# Mutating a nanobody against a Bacteroidota phosphoglycerate mutase

The target was a phosphoglycerate mutase from Bacteroidota, possibly a single domain of it. The binding site lay mostly in loops and was rich in basic and polar side chains. The binder was a 118-residue nanobody.

Target sequence: MKPIFILLIFLSSWVSSCQSNSPQQQVTTTYFLVRHAEKDLSDPGNRNPDLTEAGKIRSENWAKMLVDVPVDMVYTTDYIRTRKTAEPIAKSKNLELILYNPRNLNDTEFQEKTKGKTVVVVGHSNTTPAFVNKIIGKEKYSAIDEKIYGKLFIIKVTGDIITDTVLTIN

Starting nanobody: QVQLVESGGGLVQAGGSLRLSCAASRSFSSFYAMGWYRQAPGKQRELVADIQPGGRIEYADSVKGRFTIARDNAKNTAYLQMNSLKPEDTAVYYCNAERDSDDIQFLWGQGTQVTVSS

This is the structural model for those sequences.
């Protein structure tokens, strides 16, 4: 866990050199995007499964990884597995979960509400990379392999400058 | 083998109404969410209305109070009732469904043209 935290600090060593021409202050928006943790597949008829024990542990580990990050907002879709993945992070920061519609990603309202903030977004194997692509403005990432639960996308937006980093945490 | 087929589009005068239908080749009980999107020439596809898991309904601000989404499980059909149509509503309208809740898999129809003349 700790090696990943060191990499996050490296990404903040910037280029914010072009700020003086803006009619408003240049601010950085930071997004941490993950798929929900390991889901319980023991009942194939359950279309809204909860997390496994491994998934609960991963969710707690996400919160531990972010201990020194000043998270302002935690977004999740309205599924048991995504809410349960997001809950340890939100609880550790004394935040309420904010629901978003996975069928309407990175809309104007989301962009306005998150501007200048540090935001965690929990989603799904297909919608999480799609969300990243909408933020960065290009089709860079495909759907996450169904067996991979440890992929972390880190996006920083400052004016027109957008950086994206992907880590895999097992 | 699962298909979504839209119908009910056409040409209508401003202030008029249309009802779009989306017929599914399988029971709606196998869909977790359903909705309608539209794409005007030169613009990105945008959400119009959807029925999300748990029955929540979302409308785009531009259509609130004018459009109503509903589904009829007996007929395996979803509807978009569009009232007080404006020229700005001119677009291709697409039905969309979320097939599985495990990882969201979107299914798209081929679209139906709606043209609103002034």
């Amino acid at each position: 866990m700790k090696p990943i935290f060191i990499l996050l600090i490296f990404l903040s060593s910037w280029v914010s050199s072009c700020q003086s021409n803006s009619p408003q202050q240049q601010v950085t928006t930071t997004y941490f995007l993950v798929r929900h943790a390991e889901k319980d597949l023991s009942d194939p008829g359950n279309r809204n499964p909860d997390l496994t024990e491994a998934g609960k542990i991963r969710s707690e580990n996400w919160a531990k990884m972010l201990v020194d990050v000043p998270v302002d907002m935690v977004y999740t879709t309205d599924y048991i597995r995504t809410r349960k993945t997001a809950e340890p992070i939100a609880k550790s920061k004394n935040l309420e979960l904010i629901l978003y519609n996975p069928r309407n990603l990175n809309d104007t309202e989301f962009q306005e509400k998150t501007k200048g903030k540090t935001v965690v977004v929990v989603g799904h194997s297909n919608t999480t990379p799609a969300f990243v692509n909408k933020i960065i403005g290009k089709e860079k990432y495909s759907a996450i392999d169904e067996k991979i639960y440890g992929k972390l996308f880190i996006i920083k937006v400052t004016g027109d400058i957008i950086t994206d980093t992907v880590l895999t945490i097992n | 083998q699962v298909q979504l087929v839209e119908s009910g589009g056409g040409l209508v005068q401003a202030g008029g109404s249309l009802r779009l239908s989306c017929a599914a080749s399988r029971s709606f009980s196998s869909f977790y969410a359903m909705g309608w999107y539209r794409q005007a020439p030169g613009k990105q596809r945008e959400l119009v209305a959807d029925i999300q898991p748990g029955g929540r309904i979302e409308y785009a601000d531009s259509v609130k109070g004018r459009f109503t989404i509903a589904r009829d499980n007996a007929k395996n059909t979803a509807y978009l009732q569009m009232n007080s149509l404006k020229p700005e509503d001119t677009a291709v309208y697409y039905c969309n469904a979320e097939r599985d809740s495990d990882d969201i898999q979107f299914l798209w129809g081929q679209g139906t043209q709606v043209t609103v003349s002034s």

All structures and outcomes here were predicted, and none rests on a binding measurement. Numbering runs sequentially along each chain, without an antibody scheme. Each variant was built on and compared with the template, the best design so far. Mutated residues always belong to the nanobody.

## R56Q + D103E

Arg56 in CDR2 formed a salt bridge with target Asp78. Asp103 in CDR3 paired with target Arg35 and hydrogen-bonded to Ser125, close to the like-charged Glu146. Predicted affinity was about unchanged, so the template stayed.

Gln56 had no steady contact, while the longer Glu103 kept those partners and also reached target Lys39 and His36. Gains and losses may have cancelled.

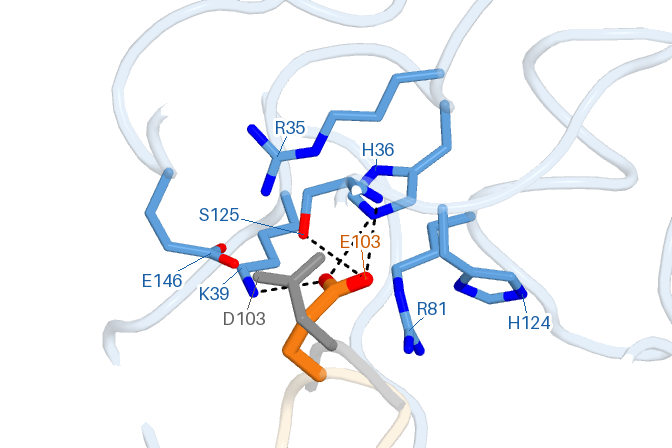
D103E, with the old side chain gray, the new one orange and target residues, including Arg35, Lys39 and Glu146, blue. The close-ups each come from a single predicted structure, whose polar contacts are dashed; the text follows the consensus of the predictions, so the two can differ.

## G35Q + S101E + I104V

Gly35 in CDR1 grazed target Arg103, and Ser101 in CDR3 had no steady partner. Ile104, also in CDR3, packed against target Tyr79, Pro102 and His124, its backbone hydrogen-bonding to Asn126. The calculation strongly disfavored this variant.

No reliable pose emerged. Valine may have underfilled the space around position 104, though either other mutation could have been responsible.

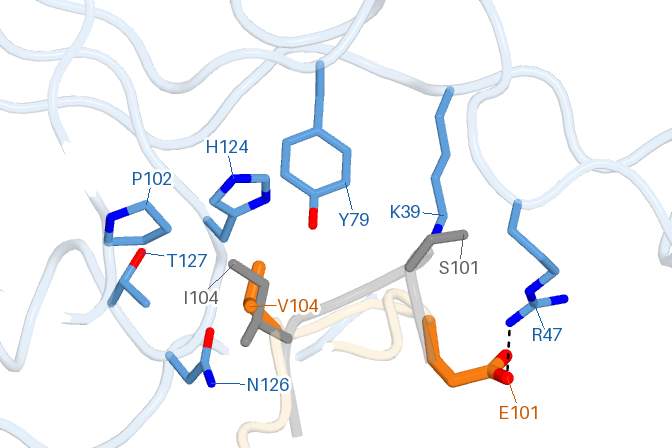
I104V and S101E with target Lys39, Tyr79, Pro102 and His124.

## D50I + E98S + I104S

Asp50 in CDR2 formed a salt bridge with target Arg103 and a hydrogen bond with Asn101. Glu98 in CDR3 hydrogen-bonded to target Tyr79, which Ile104 also touched. Replacing all three was expected to reduce affinity sharply.

The model could not place this binder confidently, plausibly because two acids and a hydrophobic contact went at once.

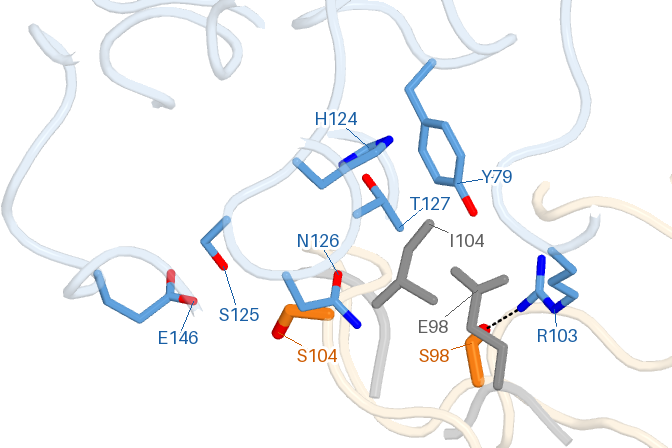
I104S and E98S with target Tyr79, Arg103 and His124.

## Q52Y + A97W + E98K

Gln52 in CDR2 rested against target Asn101, Ala97 in CDR3 had no steady contact, and Glu98 bonded to target Tyr79. By the model, this variant was far less likely to bind.

Its pose was uncertain. Lysine may have been repelled by target Arg103, and two new aromatic rings may have been hard to accommodate.

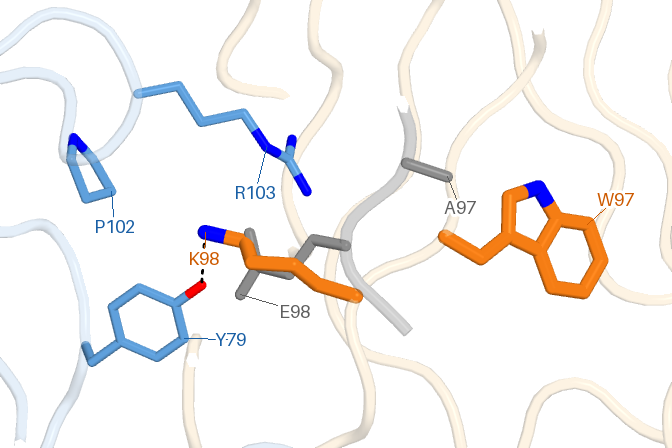
E98K and A97W with target Tyr79, Pro102 and Arg103.

## G35S + P53V + I104R

Gly35 lay at the edge of target Arg103, while Pro53 in CDR2 and Ile104 both packed against target Tyr79. A much weaker binder was expected.

No convincing complex formed. Arginine at 104 would put a charge where a hydrocarbon had packed, probably a poor exchange.

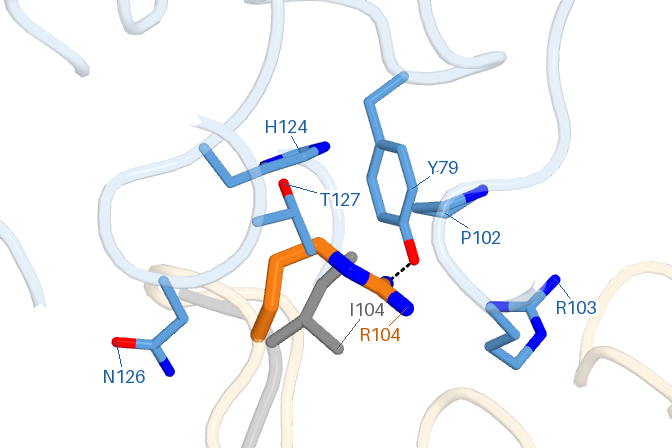
I104R with target Tyr79, Pro102, Arg103 and His124.

## G35E + R56H

Gly35 only brushed target Arg103, whereas Arg56 paired with target Asp78. The calculation heavily disfavored the combination and gave no dependable pose.

Losing Arg56 had been tolerated alongside D103E, so suspicion fell on position 35, where there may be little room for a side chain.

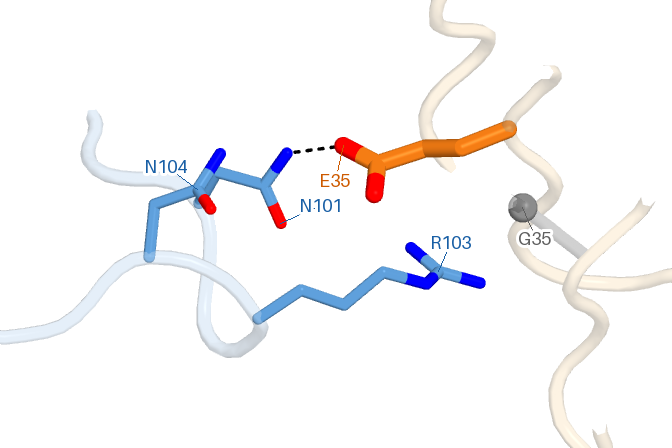
G35E with target Asn101, Arg103 and Asn104.

## Y32F + R56S + D102E

Tyr32 in CDR1 packed on target Arg47 and Tyr79, and Arg56 bridged to Asp78. Asp102 in CDR3 lightly touched target Lys39, Leu41, Arg81 and Glu146. These mutations were expected to reduce affinity, and the starting design remained the template.

With no trustworthy pose, the contacts could not explain the decline.

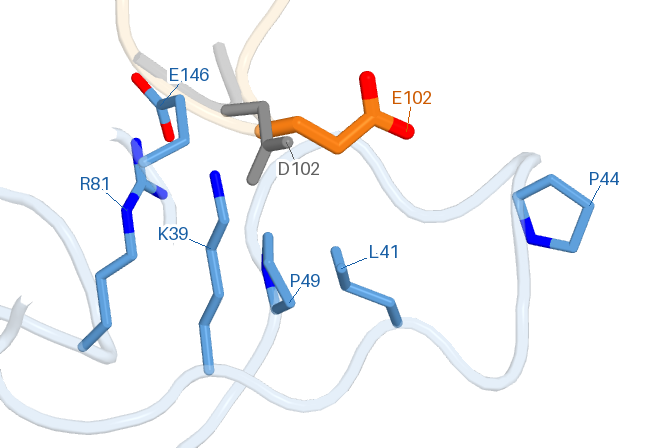
D102E with target Lys39, Leu41, Arg81 and Glu146.

## E58I + R99I

Glu58 in CDR2 hydrogen-bonded to target Asn101, and Arg99 in CDR3 grazed target Arg47. The pair was expected to enhance affinity, and this variant became the template.

Neither isoleucine made a steady contact, but the pose shifted. In the framework, Tyr37 traded its hydrogen bond to the target Arg103 backbone for one to Asn101, and Gln44 gained bonds to target Thr108. Tyr32 left target Tyr79, and Asp50 lost its bond to target Asn101. The benefit probably came from this reseating, though neither mutation was tested alone.

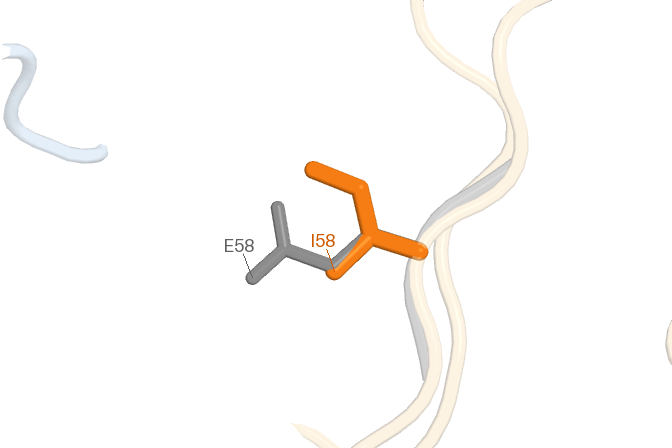
E58I, with the earlier binder overlaid on the variant's pose and no target residue near enough to draw.

## I104Q + F106M

Ile104 now packed against target Thr127 as well as Tyr79, Pro102 and His124. Phe106 in CDR3 lay against target Pro102 and Arg103. The model made binding much less likely and settled on no clear pose.

A polar amide and a flexible methionine probably reproduced this packing poorly.

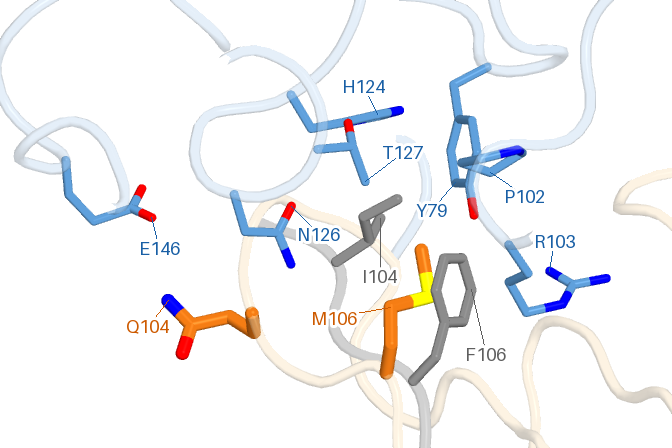
I104Q and F106M with target Tyr79, Pro102, Arg103 and His124.

## Y32Q + N96M + D102Y

Tyr32 packed on target Arg47, and Asn96 in CDR3 hydrogen-bonded to target Arg103. Asp102 bonded through its backbone to target Lys39 and sat against the like-charged Glu146. This variant was expected to be a weaker binder.

All three replacements kept their packing, and Tyr102 kept the backbone bond. Met96, however, could not supply asparagine's hydrogen bond. That loss may have outweighed both the charge relief and a new bond from Tyr37 to target Arg103.

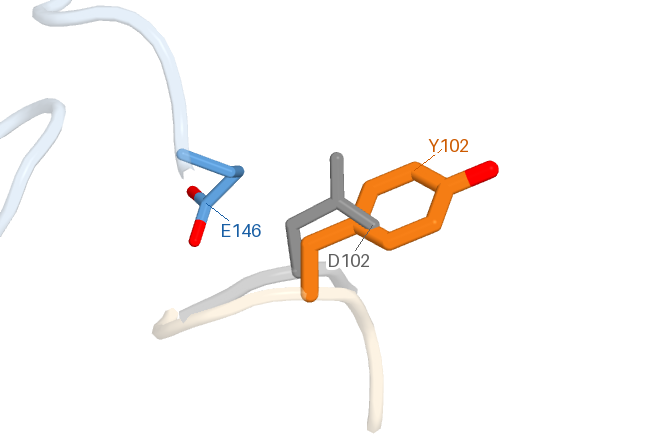
D102Y with target Glu146.

## D50G + E98D

Asp50 and Glu98 both formed salt bridges with target Arg103 in this template, and Glu98 also bonded to and packed on target Tyr79. A large drop in affinity was predicted.

The binder found no secure placement. Removing one acid and shortening the other may have left the arginine poorly paired.

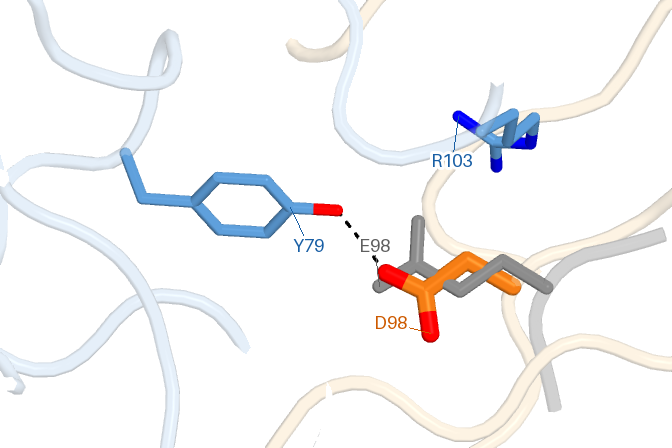
E98D with target Tyr79 and Arg103.

## A33I + D50Y + I104T

Ala33 in CDR1 skimmed target Arg103, Asp50 paired with it, and Ile104 filled the patch around target Tyr79. The variant was strongly disfavored by the calculation.

The pose was unresolved. Added bulk near the arginine, the lost acid and the smaller, more polar threonine were all possible causes.

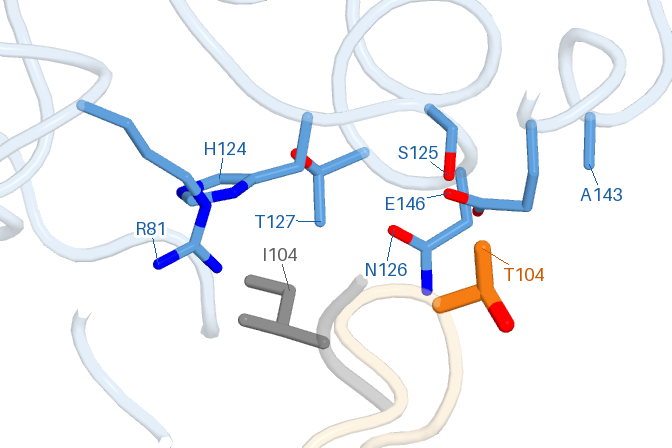
I104T, overlaid on the earlier design's pose, with target His124, Asn126 and Thr127.

## Q52F + S101A + D102R

Gln52 now just reached target Asp78, Ser101 had no steady partner, and Asp102 sat against target Glu146. A stronger binder was expected, and all three mutations were carried into the template.

Phe52 and Ala101 made no steady contacts. Arg102 kept the backbone bond to target Lys39, and Ser30 in CDR1 gained a backbone bond to target Arg47. Removing the repulsion with Glu146 may have helped, although no salt bridge replaced it and the earlier D102Y variant showed that such relief did not guarantee a gain.

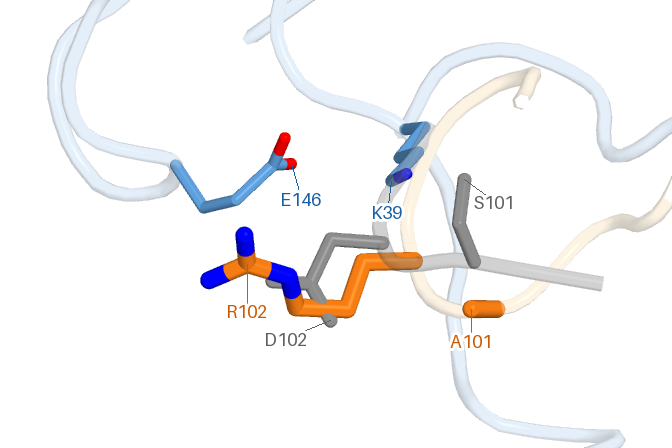
D102R and S101A with target Lys39 and Glu146.

## F31H + D50N + F106H

Phe31 in CDR1 brushed target Arg47, Asp50 now only skimmed target Asn101 and Arg103, and Phe106 packed on target Pro102 and Arg103. By the model, binding became far less likely.

No pose was convincing. Phe106 had the firmest contacts of the three, so its smaller, more polar replacement was a reasonable suspect.

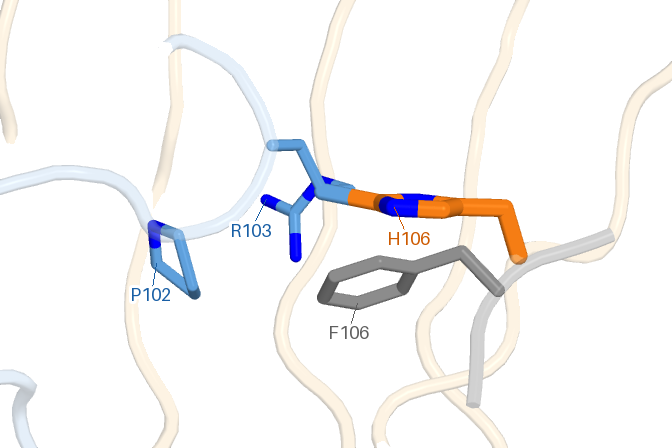
F106H with target Pro102 and Arg103.

## F31Y + D50S + I104L

Phe31 and Asp50 touched the target only lightly, while Ile104 packed against target Tyr79, Pro102 and His124. The calculation disfavored this variant.

Tyr31 and Ser50 had no steady contacts, but Leu104 preserved isoleucine's packing and backbone bond. A hydrophobe of equal size apparently fitted, and the contacts did not clearly explain the decline.

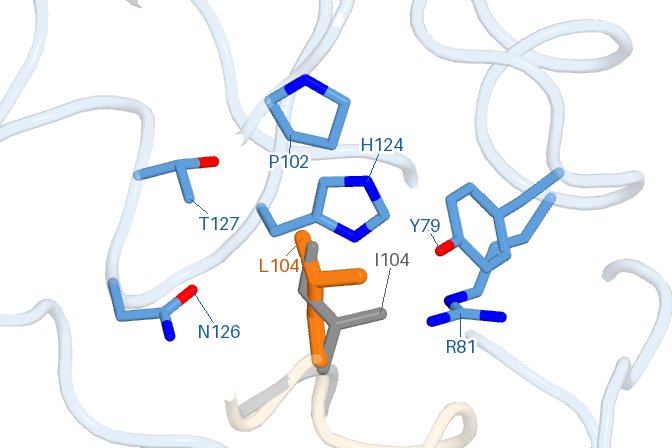
I104L with target Tyr79, Pro102, His124 and Asn126.

## F31L + F106L

Phe31 grazed target Arg47, and Phe106 spanned target Pro102 and Arg103. Exchanging both for leucine was expected to reduce affinity greatly.

Leu31 made no steady contact, and Leu106 held target Arg103 but lost Pro102. Ser30 and Tyr32 lost contacts with target Arg47, and framework Arg45 lost its bond to the target Arg103 backbone, although Asp50 regained its salt bridge. The rings may have supported neighboring contacts as well as their own.

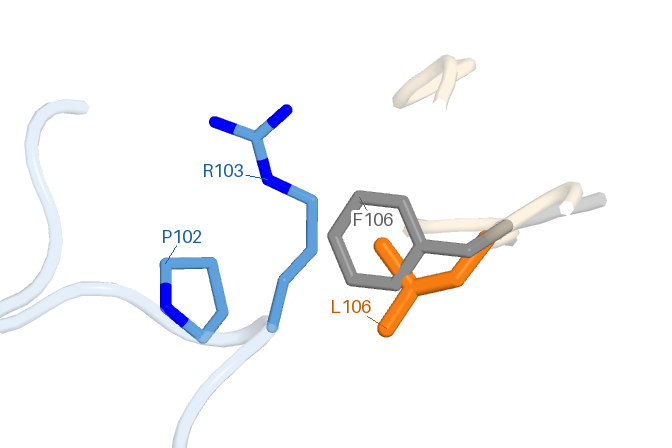
F106L with target Pro102 and Arg103.

## N96V + R102D + D103R

Asn96 hydrogen-bonded to target Arg103, and the backbone of Arg102 to target Lys39. Asp103 paired with target Arg35 and bonded to His124 and Ser125. The model pointed to a much weaker binder, so the template stood.

Val96 kept only packing, and Asp102 lost the backbone bond. The new arginine at 103 bridged to target Glu146 but gave up Arg35, His124 and Ser125. Gln44 and Arg45 also lost hydrogen bonds. The new charge pairing apparently could not replace that network.

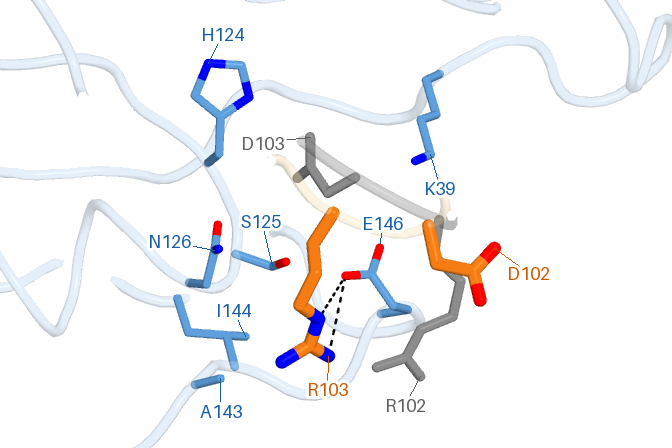
D103R and R102D with target Lys39, His124, Ser125 and Glu146.

## The final design

The best design carried Q52F + E58I + R99I + S101A + D102R. It was expected to be a much stronger binder than the starting nanobody, with moderate confidence in its predicted interface.

Final nanobody: QVQLVESGGGLVQAGGSLRLSCAASRSFSSFYAMGWYRQAPGKQRELVADIFPGGRIIYADSVKGRFTIARDNAKNTAYLQMNSLKPEDTAVYYCNAEIDARDIQFLWGQGTQVTVSS

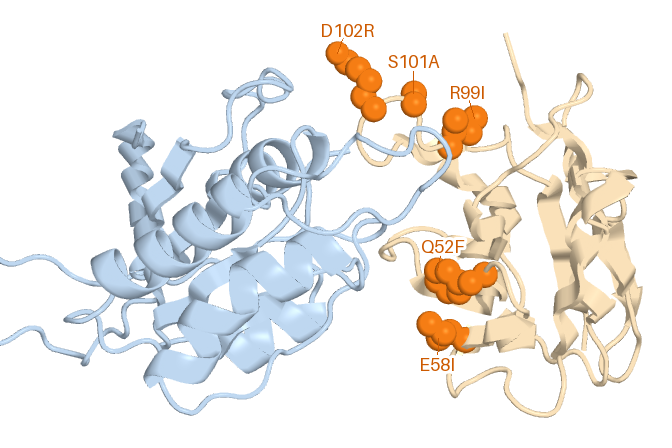
The final complex, with the target pale blue, the nanobody pale orange and side chains differing from the start as orange spheres.

## What the predictions favor at this site

Because mutations always came in groups, these preferences are inferences. The predictions favored surrounding target Arg103 with a hydrogen-bonding Asn96, an acidic Glu98 long enough also to engage target Tyr79, and an aromatic Phe106. They favored a hydrophobe of isoleucine's size at 104, against target Tyr79, Pro102 and His124, and an acid at 103 facing target Arg35 and Ser125. The favored design had arginine rather than an acid at 102. Ser30, Tyr32, Tyr37, Gln44, Arg45 and Arg56 completed the interface.

The changes to avoid were smaller or polar residues at 104, loss of the phenyl ring at 106, and charge reversal at 98 or 103. Every variant replacing Gly35 or Asp50 was also disfavored. The predicted gains came from changing peripheral positions while keeping the central CDR3 contacts intact.